# An antibody Fv against the strand surface of a DUF3237 protein

The binder covers a surface built mainly from β-strands, where hydrophobic side chains lie beside an acidic stretch that runs into a loop. The target is a DUF3237 family protein from Bacillaceae, possibly a single domain of it. All structures and binding effects described here are computed, not measured.

Target sequence: MKEPSLKKVMSLQIEVDEPIVAGQTGLGKRQLIPIRGGTVSGAVKGRVLPGGADAQIIRPNGRVDLSARYALETEEHEGVIVENNG

Starting Fv, heavy and light variable domains: VH: QVQLVQSGAEVKKPGASVKVSCKASGYTFTDYSINWVRQAPGQGLEWMGWIIPRSGRTNYAQKVQGRVTMTADTSTSTAYMDLRSLRSDDTAVYYCARGPLYVVGFMDDYIQVWGQGTTVTVSS VL: DIVMTQTPLSLSVTPGQPASISCKSSQSVPQIFGRNQLYWYLQKPGQPPQLLIYEVSNRASGVPDRFSGSGSGTDFTLKISRVEAEDVGIYYCMQRGVRRHTFGQGTKVEIK

Backbone model:
Amino acid sequence: MKEPSLKKVMSLQIEVDEPIVAGQTGLGKRQLIPIRGGTVSGAVKGRVLPGGADAQIIRPNGRVDLSARYALETEEHEGVIVENNG
Amino acid sequence: QVQLVQSGAEVKKPGASVKVSCKASGYTFTDYSINWVRQAPGQGLEWMGWIIPRSGRTNYAQKVQGRVTMTADTSTSTAYMDLRSLRSDDTAVYYCARGPLYVVGFMDDYIQVWGQGTTVTVSS
Amino acid sequence: DIVMTQTPLSLSVTPGQPASISCKSSQSVPQIFGRNQLYWYLQKPGQPPQLLIYEVSNRASGVPDRFSGSGSGTDFTLKISRVEAEDVGIYYCMQRGVRRHTFGQGTKVEIK
Repeated sequence: MKEPSLKKVMSLQIEVDEPIVAGQTGLGKRQLIPIRGGTVSGAVKGRVLPGGADAQIIRPNGRVDLSARYALETEEHEGVIVENNG
Repeated sequence: QVQLVQSGAEVKKPGASVKVSCKASGYTFTDYSINWVRQAPGQGLEWMGWIIPRSGRTNYAQKVQGRVTMTADTSTSTAYMDLRSLRSDDTAVYYCARGPLYVVGFMDDYIQVWGQGTTVTVSS
Repeated sequence: DIVMTQTPLSLSVTPGQPASISCKSSQSVPQIFGRNQLYWYLQKPGQPPQLLIYEVSNRASGVPDRFSGSGSGTDFTLKISRVEAEDVGIYYCMQRGVRRHTFGQGTKVEIK
């Protein structure tokens, strides 16, 4: 198990780009927030790889459902896939 | 010691340009954003824009879009804000401020550092 | 752009009494990676602004626990449980959008 909890082991600073609107659905407005890179610090050091995104649904009542998926590379060159949901 | 040190006060005429510098020290310049915020006399804070020094990417407030250029020189750890076609209502104190990028995980020390401010006076 | 509206714009408080400042946004404040992008700043007289609360409710380093933030969506509140003389200044909320950030108008807090 390489990644039981990000909140206890590492801190990420992520560069994002302008949201890409994918359209309006019955659940709300869908958009992707692109990930362009970043840094990993704390007990683990490394970098955030580009190519991931935070996929969001903005509901009519203003609530935001999110699912972010992206990759990290540690300074030991180990790859880690991260998923954040809310 | 994390510091942002800004260039000195400027007096300009309408129609001129001003370029304010913001020299960073005590941290890895390319790991954080730099925001520019101004405050006219007796007024509130107005966000002007940000730059990400690592990539050079910028975004500007709509009110100043087209008149402002923000740049960063990573070799000297210095950010610049160039405001053109000055008007009297551009008279303000201009601040640079370091901010984190978007954080995931824990943040032991969420430090935001502001420069001391640069007074720009635009008068005829 | 998201407009941030603070109330009240001015507050005169007896020392030791609580204070509460409201910040309302014209649209839901952005949530990036599960974190609401709403911030509070304090500008003391003659000083640059300083970060007080980040991401709605987290105190910045060195900020006393008498300061607390709460809220979600479009409604946010900063509370000072017991106002002290050193708390005098102008308080600003700010939303941090992916492209653009906006400040509220500010709330001036004074001691009676």

Binder residues carry the prefix H: (heavy) or L: (light), and target residues carry none. Numbering is sequential along each chain.

At the start, CDR-H3 runs along the target strand from Ser11 to Ile14, making backbone hydrogen bonds. CDR-H2 faces Glu15 and Asp17, CDR-L3 meets Glu18 and Pro19, and CDR-L1 covers a hydrophobic patch around Ile14 and Val16. Each trial is compared with the working design, the best one up to that point.

## The heavy-chain loops along the target strand

In trial 1, glutamate in place of H:Asp31 and arginine in place of H:Met107 are expected to leave affinity for the target intact. The longer glutamate rests against Thr39, which the aspartate only grazes, while the arginine gives up methionine's faint contact with Ser11. These peripheral changes are not kept.

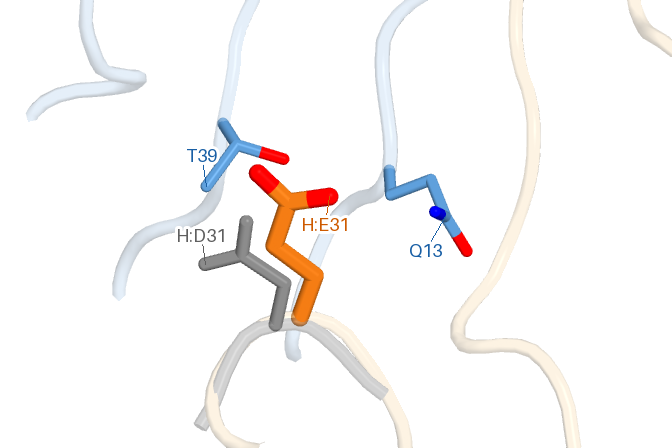
Glutamate in place of H:Asp31 near Gln13 and Thr39, with the old side chain gray, the new one orange and target residues blue. Each close-up shows one of several predicted models, with close polar atoms joined by dashes; the text goes by what most predictions agree on, which may be fewer bonds.

For trial 2, calculations indicate that serine in place of H:Asp31, isoleucine in place of H:Thr58 and glutamate in place of H:Phe106 together favor complex formation. The small serine hydrogen-bonds to Thr39. H:Glu106 loses the ring's packing on Lys8, Val9 and Met10 but retains the backbone hydrogen bond to Ser11, so the ring appears dispensable. Position H:58 has no stable target contact before or after, and L:Val98 gains contact with Val16 and Asp17. Credit cannot be divided among the mutations, and all three enter the working design.

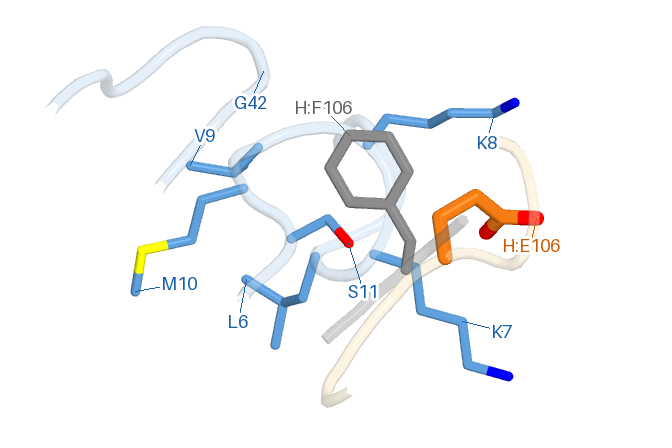
Glutamate in place of H:Phe106 beside the target segment from Leu6 to Ser11.

Trial 3 puts threonine in place of H:Ser55 and aspartate in place of H:Pro100, and the predicted call is worse. The serine's hydrogen bond to Glu15 fades to a marginal contact, perhaps because the added methyl group misaligns the hydroxyl. Position H:100 only brushes Gln13 in either form, though losing proline may loosen the loop. Neither mutation is kept.

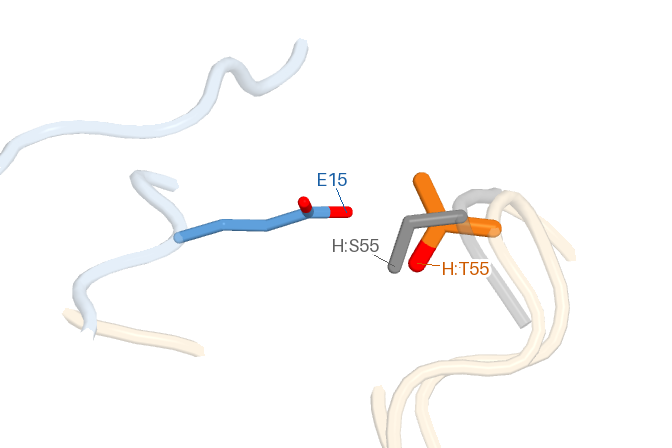
Threonine in place of H:Ser55 next to Glu15.

## The hydrophobic patch and the acidic stretch

In trial 4, leucine in place of both L:Phe33 and L:Gly34, with histidine in place of L:Arg99, is expected to lower affinity sharply. No reliable complex emerges, so only the former contacts can be read. The phenylalanine covers Ile14, Val16, Ile35 and Ala68, the glycine lies at the edge of Leu66, and the arginine forms a salt bridge with Glu18. Any of the mutations could be responsible, and the working design stands.

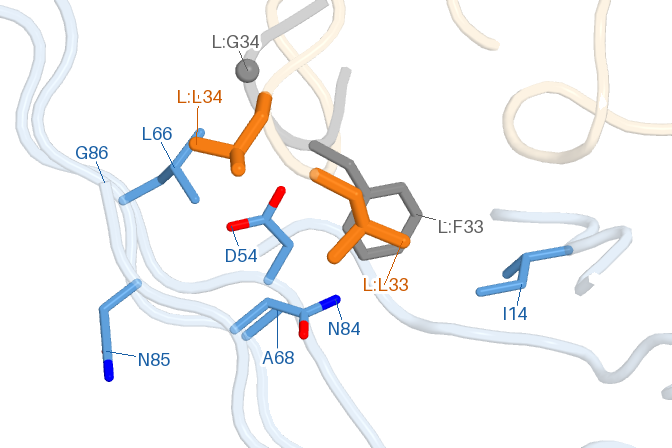
Leucine in place of L:Phe33 and L:Gly34, with Ile14, Asp54, Leu66 and Ala68.

Calculations for trial 5 indicate that proline in place of H:Tyr32, leucine in place of H:Arg57 and isoleucine in place of H:Leu101 strongly disfavor complex formation. The variant has no dependable binding mode and is dropped. H:Arg57 pairs with Glu15 and Asp17 and hydrogen-bonds to the Val16 backbone, none of which a leucine side chain can do. Proline may also distort CDR-H1 near Gln13, and a β-branched isoleucine may disturb the fit of H:101 along Gln13 to Glu15.

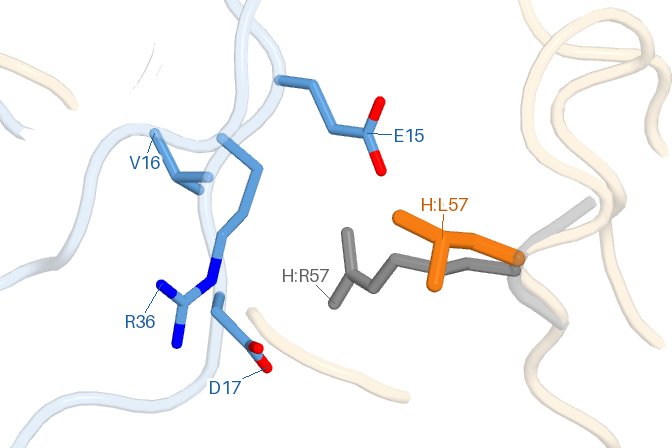
Leucine in place of H:Arg57, laid onto the earlier design's pose beside Glu15, Val16 and Asp17.

Trial 6 has threonine in place of H:Tyr102 and methionine in place of L:Gly34, and the prediction is far worse. The tyrosine lies against Val16 and pairs its backbone with Ile14, whereas the variant cannot be placed with confidence and is discarded. Threonine offers less hydrophobic surface, and methionine adds bulk near Leu66 where there may be little room.

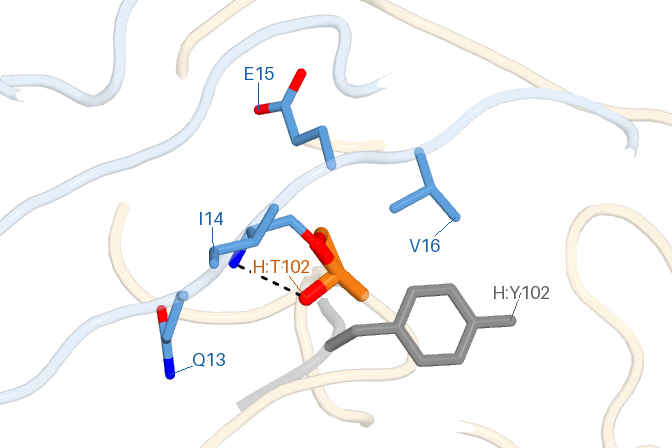
Threonine in place of H:Tyr102 along Gln13 to Val16.

In trial 7, leucine in place of H:Arg57, isoleucine in place of H:Glu106 and glutamine in place of L:Val98 are expected to reduce affinity greatly. The binding mode is again unresolved, and nothing is kept. The arginine's charge pairing is removed, and a polar amide replaces the valine that rests on Val16 and Asp17. Position H:106 binds Ser11 through its backbone with either phenylalanine or glutamate, making it a less obvious cause.

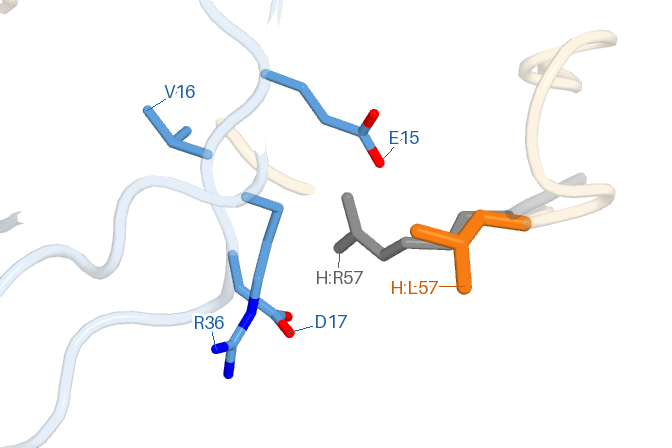
Leucine in place of H:Arg57, overlaid on the earlier design's pose with Glu15, Asp17 and Arg36.

Calculations for trial 8 indicate that aspartate in place of H:Ile52 and phenylalanine in place of H:Tyr102 weigh heavily against complex formation. No credible complex results, and the pair is dropped. The isoleucine sits against Glu15, so an aspartate there probably brings like charges together. Phenylalanine removes only the hydroxyl of the residue on Val16, and its share of the loss is unknown.

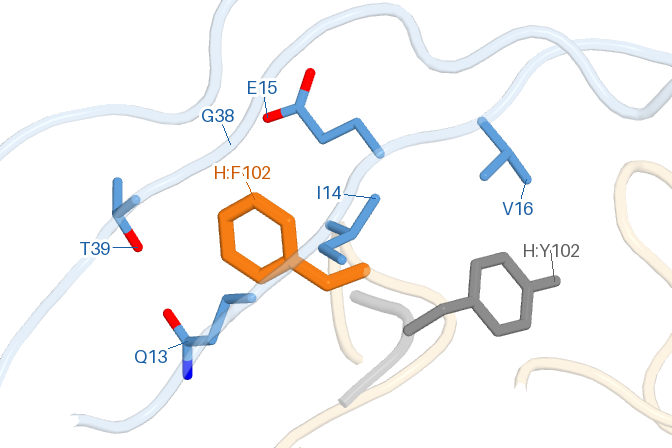
Phenylalanine in place of H:Tyr102 beside Ile14, Glu15 and Val16.

## The flanks of CDR-H2 and CDR-L1

Trial 9 places arginine in place of both H:Ser55 and L:Gly34, and the computed verdict is far worse. The variant finds no well-defined position on the target and is not kept. Arginine might seem a good partner for Glu15, but the serine already hydrogen-bonds to it at close range. Both sites, the other bordering Leu66, may be too cramped for so long a side chain.

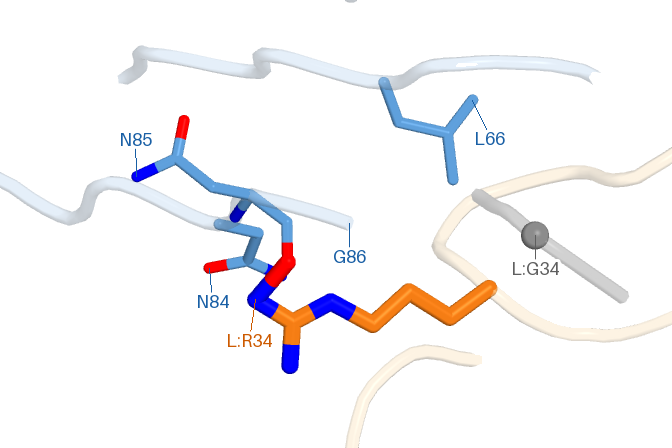
Arginine in place of L:Gly34 near Leu66 and Asn84.

In trial 10, phenylalanine in place of H:Tyr32 and aspartate in place of L:Gly34 are expected to weaken binding. The ring at H:32 still only skims Gln13. The aspartate gains a salt bridge with Lys7, but L:Val98 loses contact with Asp17, and the pair is dropped. Every replacement of L:Gly34 so far accompanies a decline, suggesting that the loop needs glycine's small size or backbone freedom.

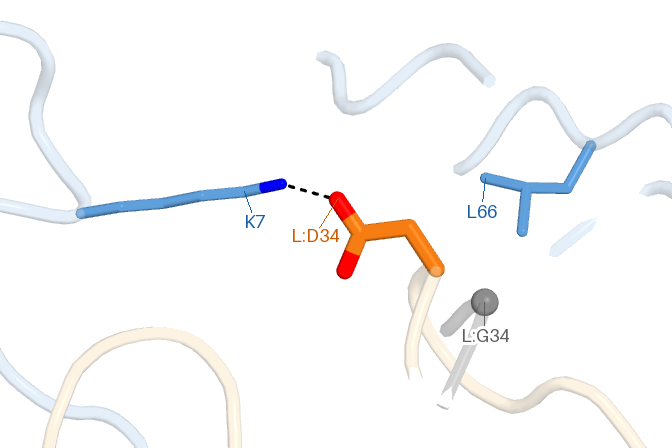
Aspartate in place of L:Gly34 with Lys7 and Leu66.

Calculations for trial 11 indicate that leucine in place of H:Ile52 and serine in place of H:Arg54 disfavor complex formation. Leucine still rests on Glu15, but serine loses the arginine's salt bridge to that residue. The hydrogen bonds from H:Ser55 to Glu15 and from H:Arg57 to the Val16 backbone also disappear. A new contact between H:Val104 and Ile14 evidently does not compensate, and the working design stays.

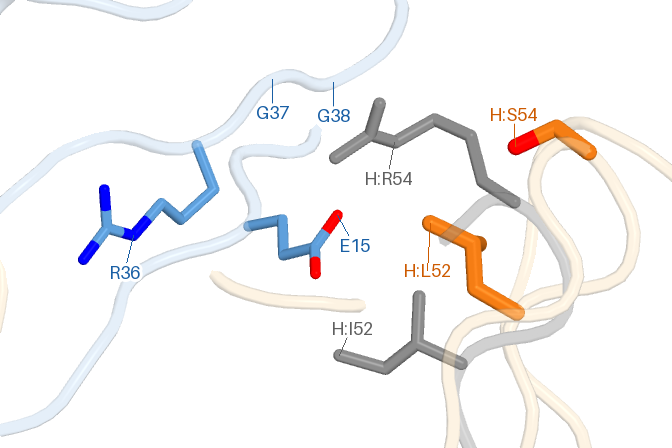
Serine in place of H:Arg54 and leucine in place of H:Ile52, near Glu15 and Arg36.

Trial 12 combines phenylalanine in place of H:Tyr32 with leucine in place of H:Ile52, and the predicted call is worse. The ring now settles on Gln13 and leucine maintains contact with Glu15, yet H:Arg57 again loses its hydrogen bond to Val16. That loss occurs in both leucine variants, so isoleucine's shape may help position the arginine. Neither mutation is kept.

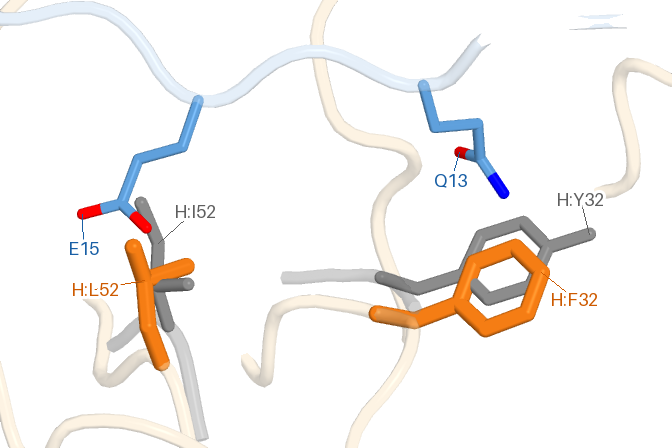
Leucine in place of H:Ile52 and phenylalanine in place of H:Tyr32, with Gln13 and Glu15.

## CDR-H3 and the neighboring loops

In trial 13, proline in place of H:Asp109 and lysine in place of L:Arg99 are expected to leave affinity about the same. Proline trades a hydrogen bond to Ser11 for packing against Gln13, and lysine preserves the positive charge and the salt bridge with Glu18. The working design is unchanged.

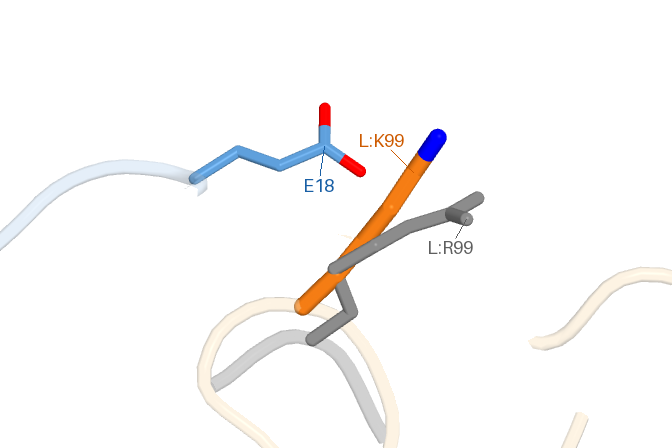
Lysine in place of L:Arg99 facing Glu18.

Calculations for trial 14 indicate that glycine in place of H:Arg57 and glutamate in place of H:Asp109 strongly disfavor complex formation. The variant yields no trustworthy complex and is dropped. The aspartate's hydrogen bond to Ser11 appears expendable in trial 13, which points to the missing arginine and its hold on Glu15, Val16 and Asp17 as the likelier cause.

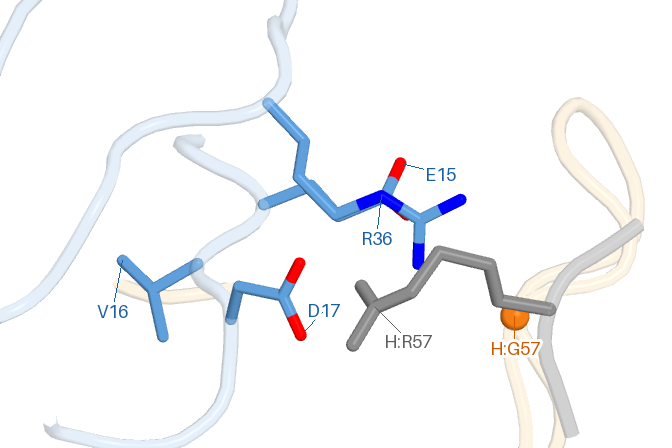
Glycine in place of H:Arg57 opposite Glu15, Val16 and Asp17.

Trial 15 puts isoleucine in place of H:Tyr102 and leucine in place of L:Phe33, and the prediction is better. Isoleucine keeps the backbone pairing with Ile14 and now packs against Ile14 as well as Val16. Leucine stays on Ile14, gives up Val16, Ile35 and Ala68, and gains packing and a backbone hydrogen bond with Asp54. L:Ile32 comes into contact with Val16 and Ile33, while L:Val98 leaves Val16. The smaller aliphatic side chains seem to let the loops repack over this patch, and both are carried forward. The same leucine appears in trial 4, so that loss probably involves the accompanying mutations.

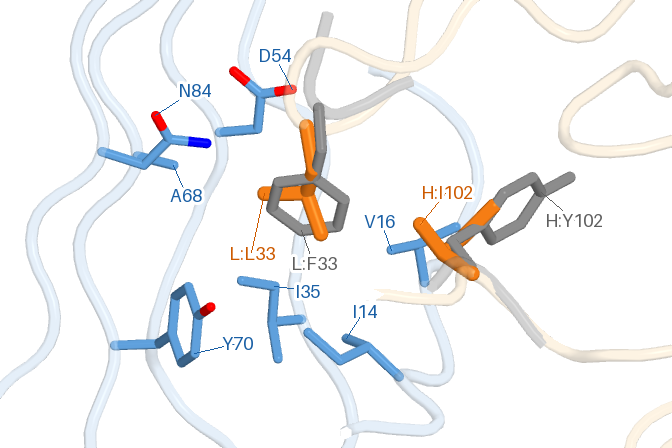
Leucine in place of L:Phe33 and isoleucine in place of H:Tyr102, with Ile14, Val16, Ile35 and Asp54.

In trial 16, valine in place of L:Gln31 and serine in place of L:Arg99 are expected to have little effect on affinity. Valine retains the packing on Val64 and the hydrogen bond to Gln56, which comes from the binder's backbone. Serine loses the salt bridge with Glu18, but H:Asn59 forms a hydrogen bond to that residue, possibly offsetting the loss. H:Arg57 also comes close to the like-charged Arg36. The mutations are not adopted.

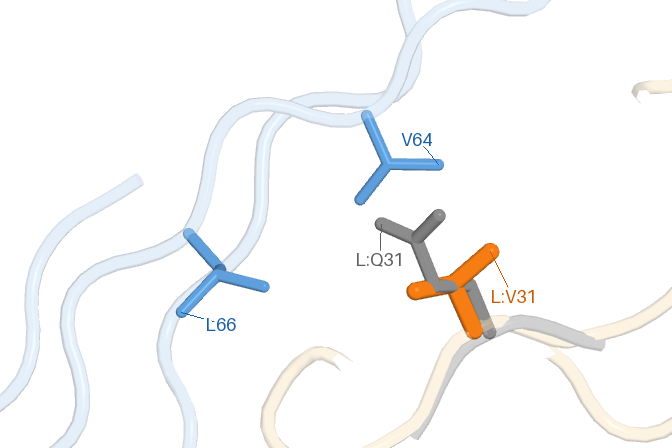
Valine in place of L:Gln31 beside Val64 and Leu66.

Calculations for trial 17 indicate that leucine in place of H:Ser55, isoleucine in place of H:Arg57 and phenylalanine in place of H:Ile102 greatly disfavor complex formation. No convincing binding mode remains, and the variant is discarded. Hydrophobic groups replace polar partners of Glu15 and Asp17, which could suffice to explain the result. The ring may also crowd the repacked site at Ile14 and Val16.

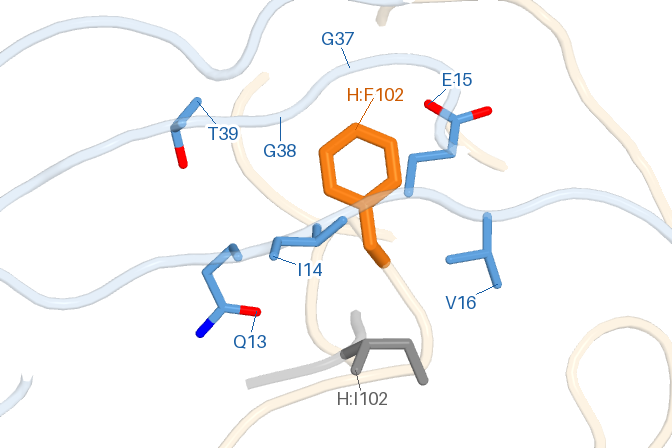
Phenylalanine in place of H:Ile102, laid onto the earlier design's pose along Gln13 to Val16.

Trial 18 has glutamate in place of H:Gly99 and phenylalanine in place of H:Gly105, and the computed verdict is far better. The glycine at H:105 only grazes Lys7, Met10 and Ser11, whereas the ring packs against Leu6, Lys7, Met10 and Leu12. H:Val104 also gains contact with Ile14. Burial of this largely nonpolar surface is the likely source of the gain. Position H:99 has no stable target contact in either form, though an effect on loop shape cannot be excluded. Both mutations are kept.

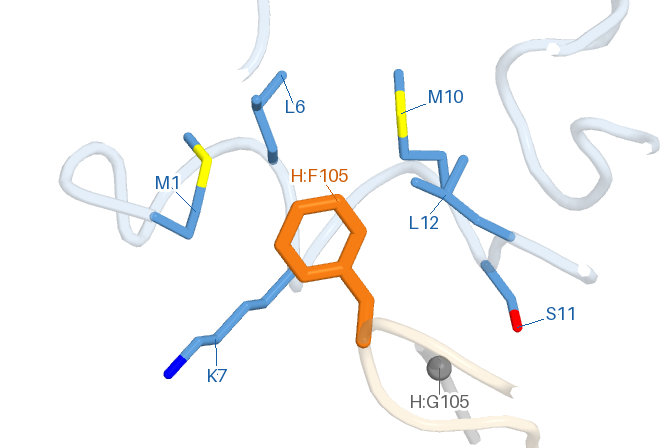
Phenylalanine in place of H:Gly105 with Leu6, Lys7, Met10 and Leu12.

## The assembled interface

The trial 18 design is the best overall, with a confidently modelled interface and predicted binding far better than at the start. It carries H:Ser31, H:Ile58 and H:Glu106 from trial 2, H:Ile102 and L:Leu33 from trial 15, and H:Glu99 and H:Phe105 from trial 18.

Final sequence: VH: QVQLVQSGAEVKKPGASVKVSCKASGYTFTSYSINWVRQAPGQGLEWMGWIIPRSGRINYAQKVQGRVTMTADTSTSTAYMDLRSLRSDDTAVYYCAREPLIVVFEMDDYIQVWGQGTTVTVSS VL: DIVMTQTPLSLSVTPGQPASISCKSSQSVPQILGRNQLYWYLQKPGQPPQLLIYEVSNRASGVPDRFSGSGSGTDFTLKISRVEAEDVGIYYCMQRGVRRHTFGQGTKVEIK

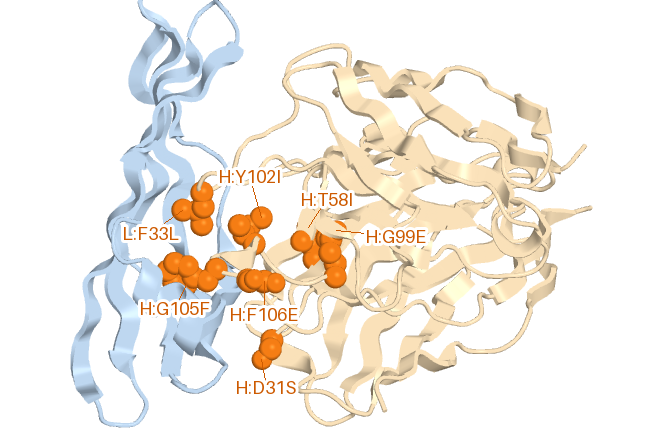
The final complex, with the target pale blue, the binder pale orange and side chains that differ from the start as orange spheres.

The predictions favor a binder that follows the Ser11 to Ile14 strand with backbone hydrogen bonds from H:101, H:102, H:104 and H:106. Around it they favor hydrophobic packing: phenylalanine at H:105 against Leu6, Met10 and Leu12, and aliphatic residues at H:102, L:32 and L:33 over Ile14, Val16 and Ile33.

At Glu15 and Asp17, they favor positive charge and short hydrogen-bond donors, supplied by H:Arg57 and H:Ser55 with H:Ile52 alongside and H:Arg54 retained. Positions L:31 and L:99 appear more tolerant, and the salt bridge to Glu18 seems replaceable.

Although no mutation is tested alone, the predictions consistently argue against removing H:Arg57, enlarging H:Ser55, changing H:Ile52 or adding a side chain at L:Gly34.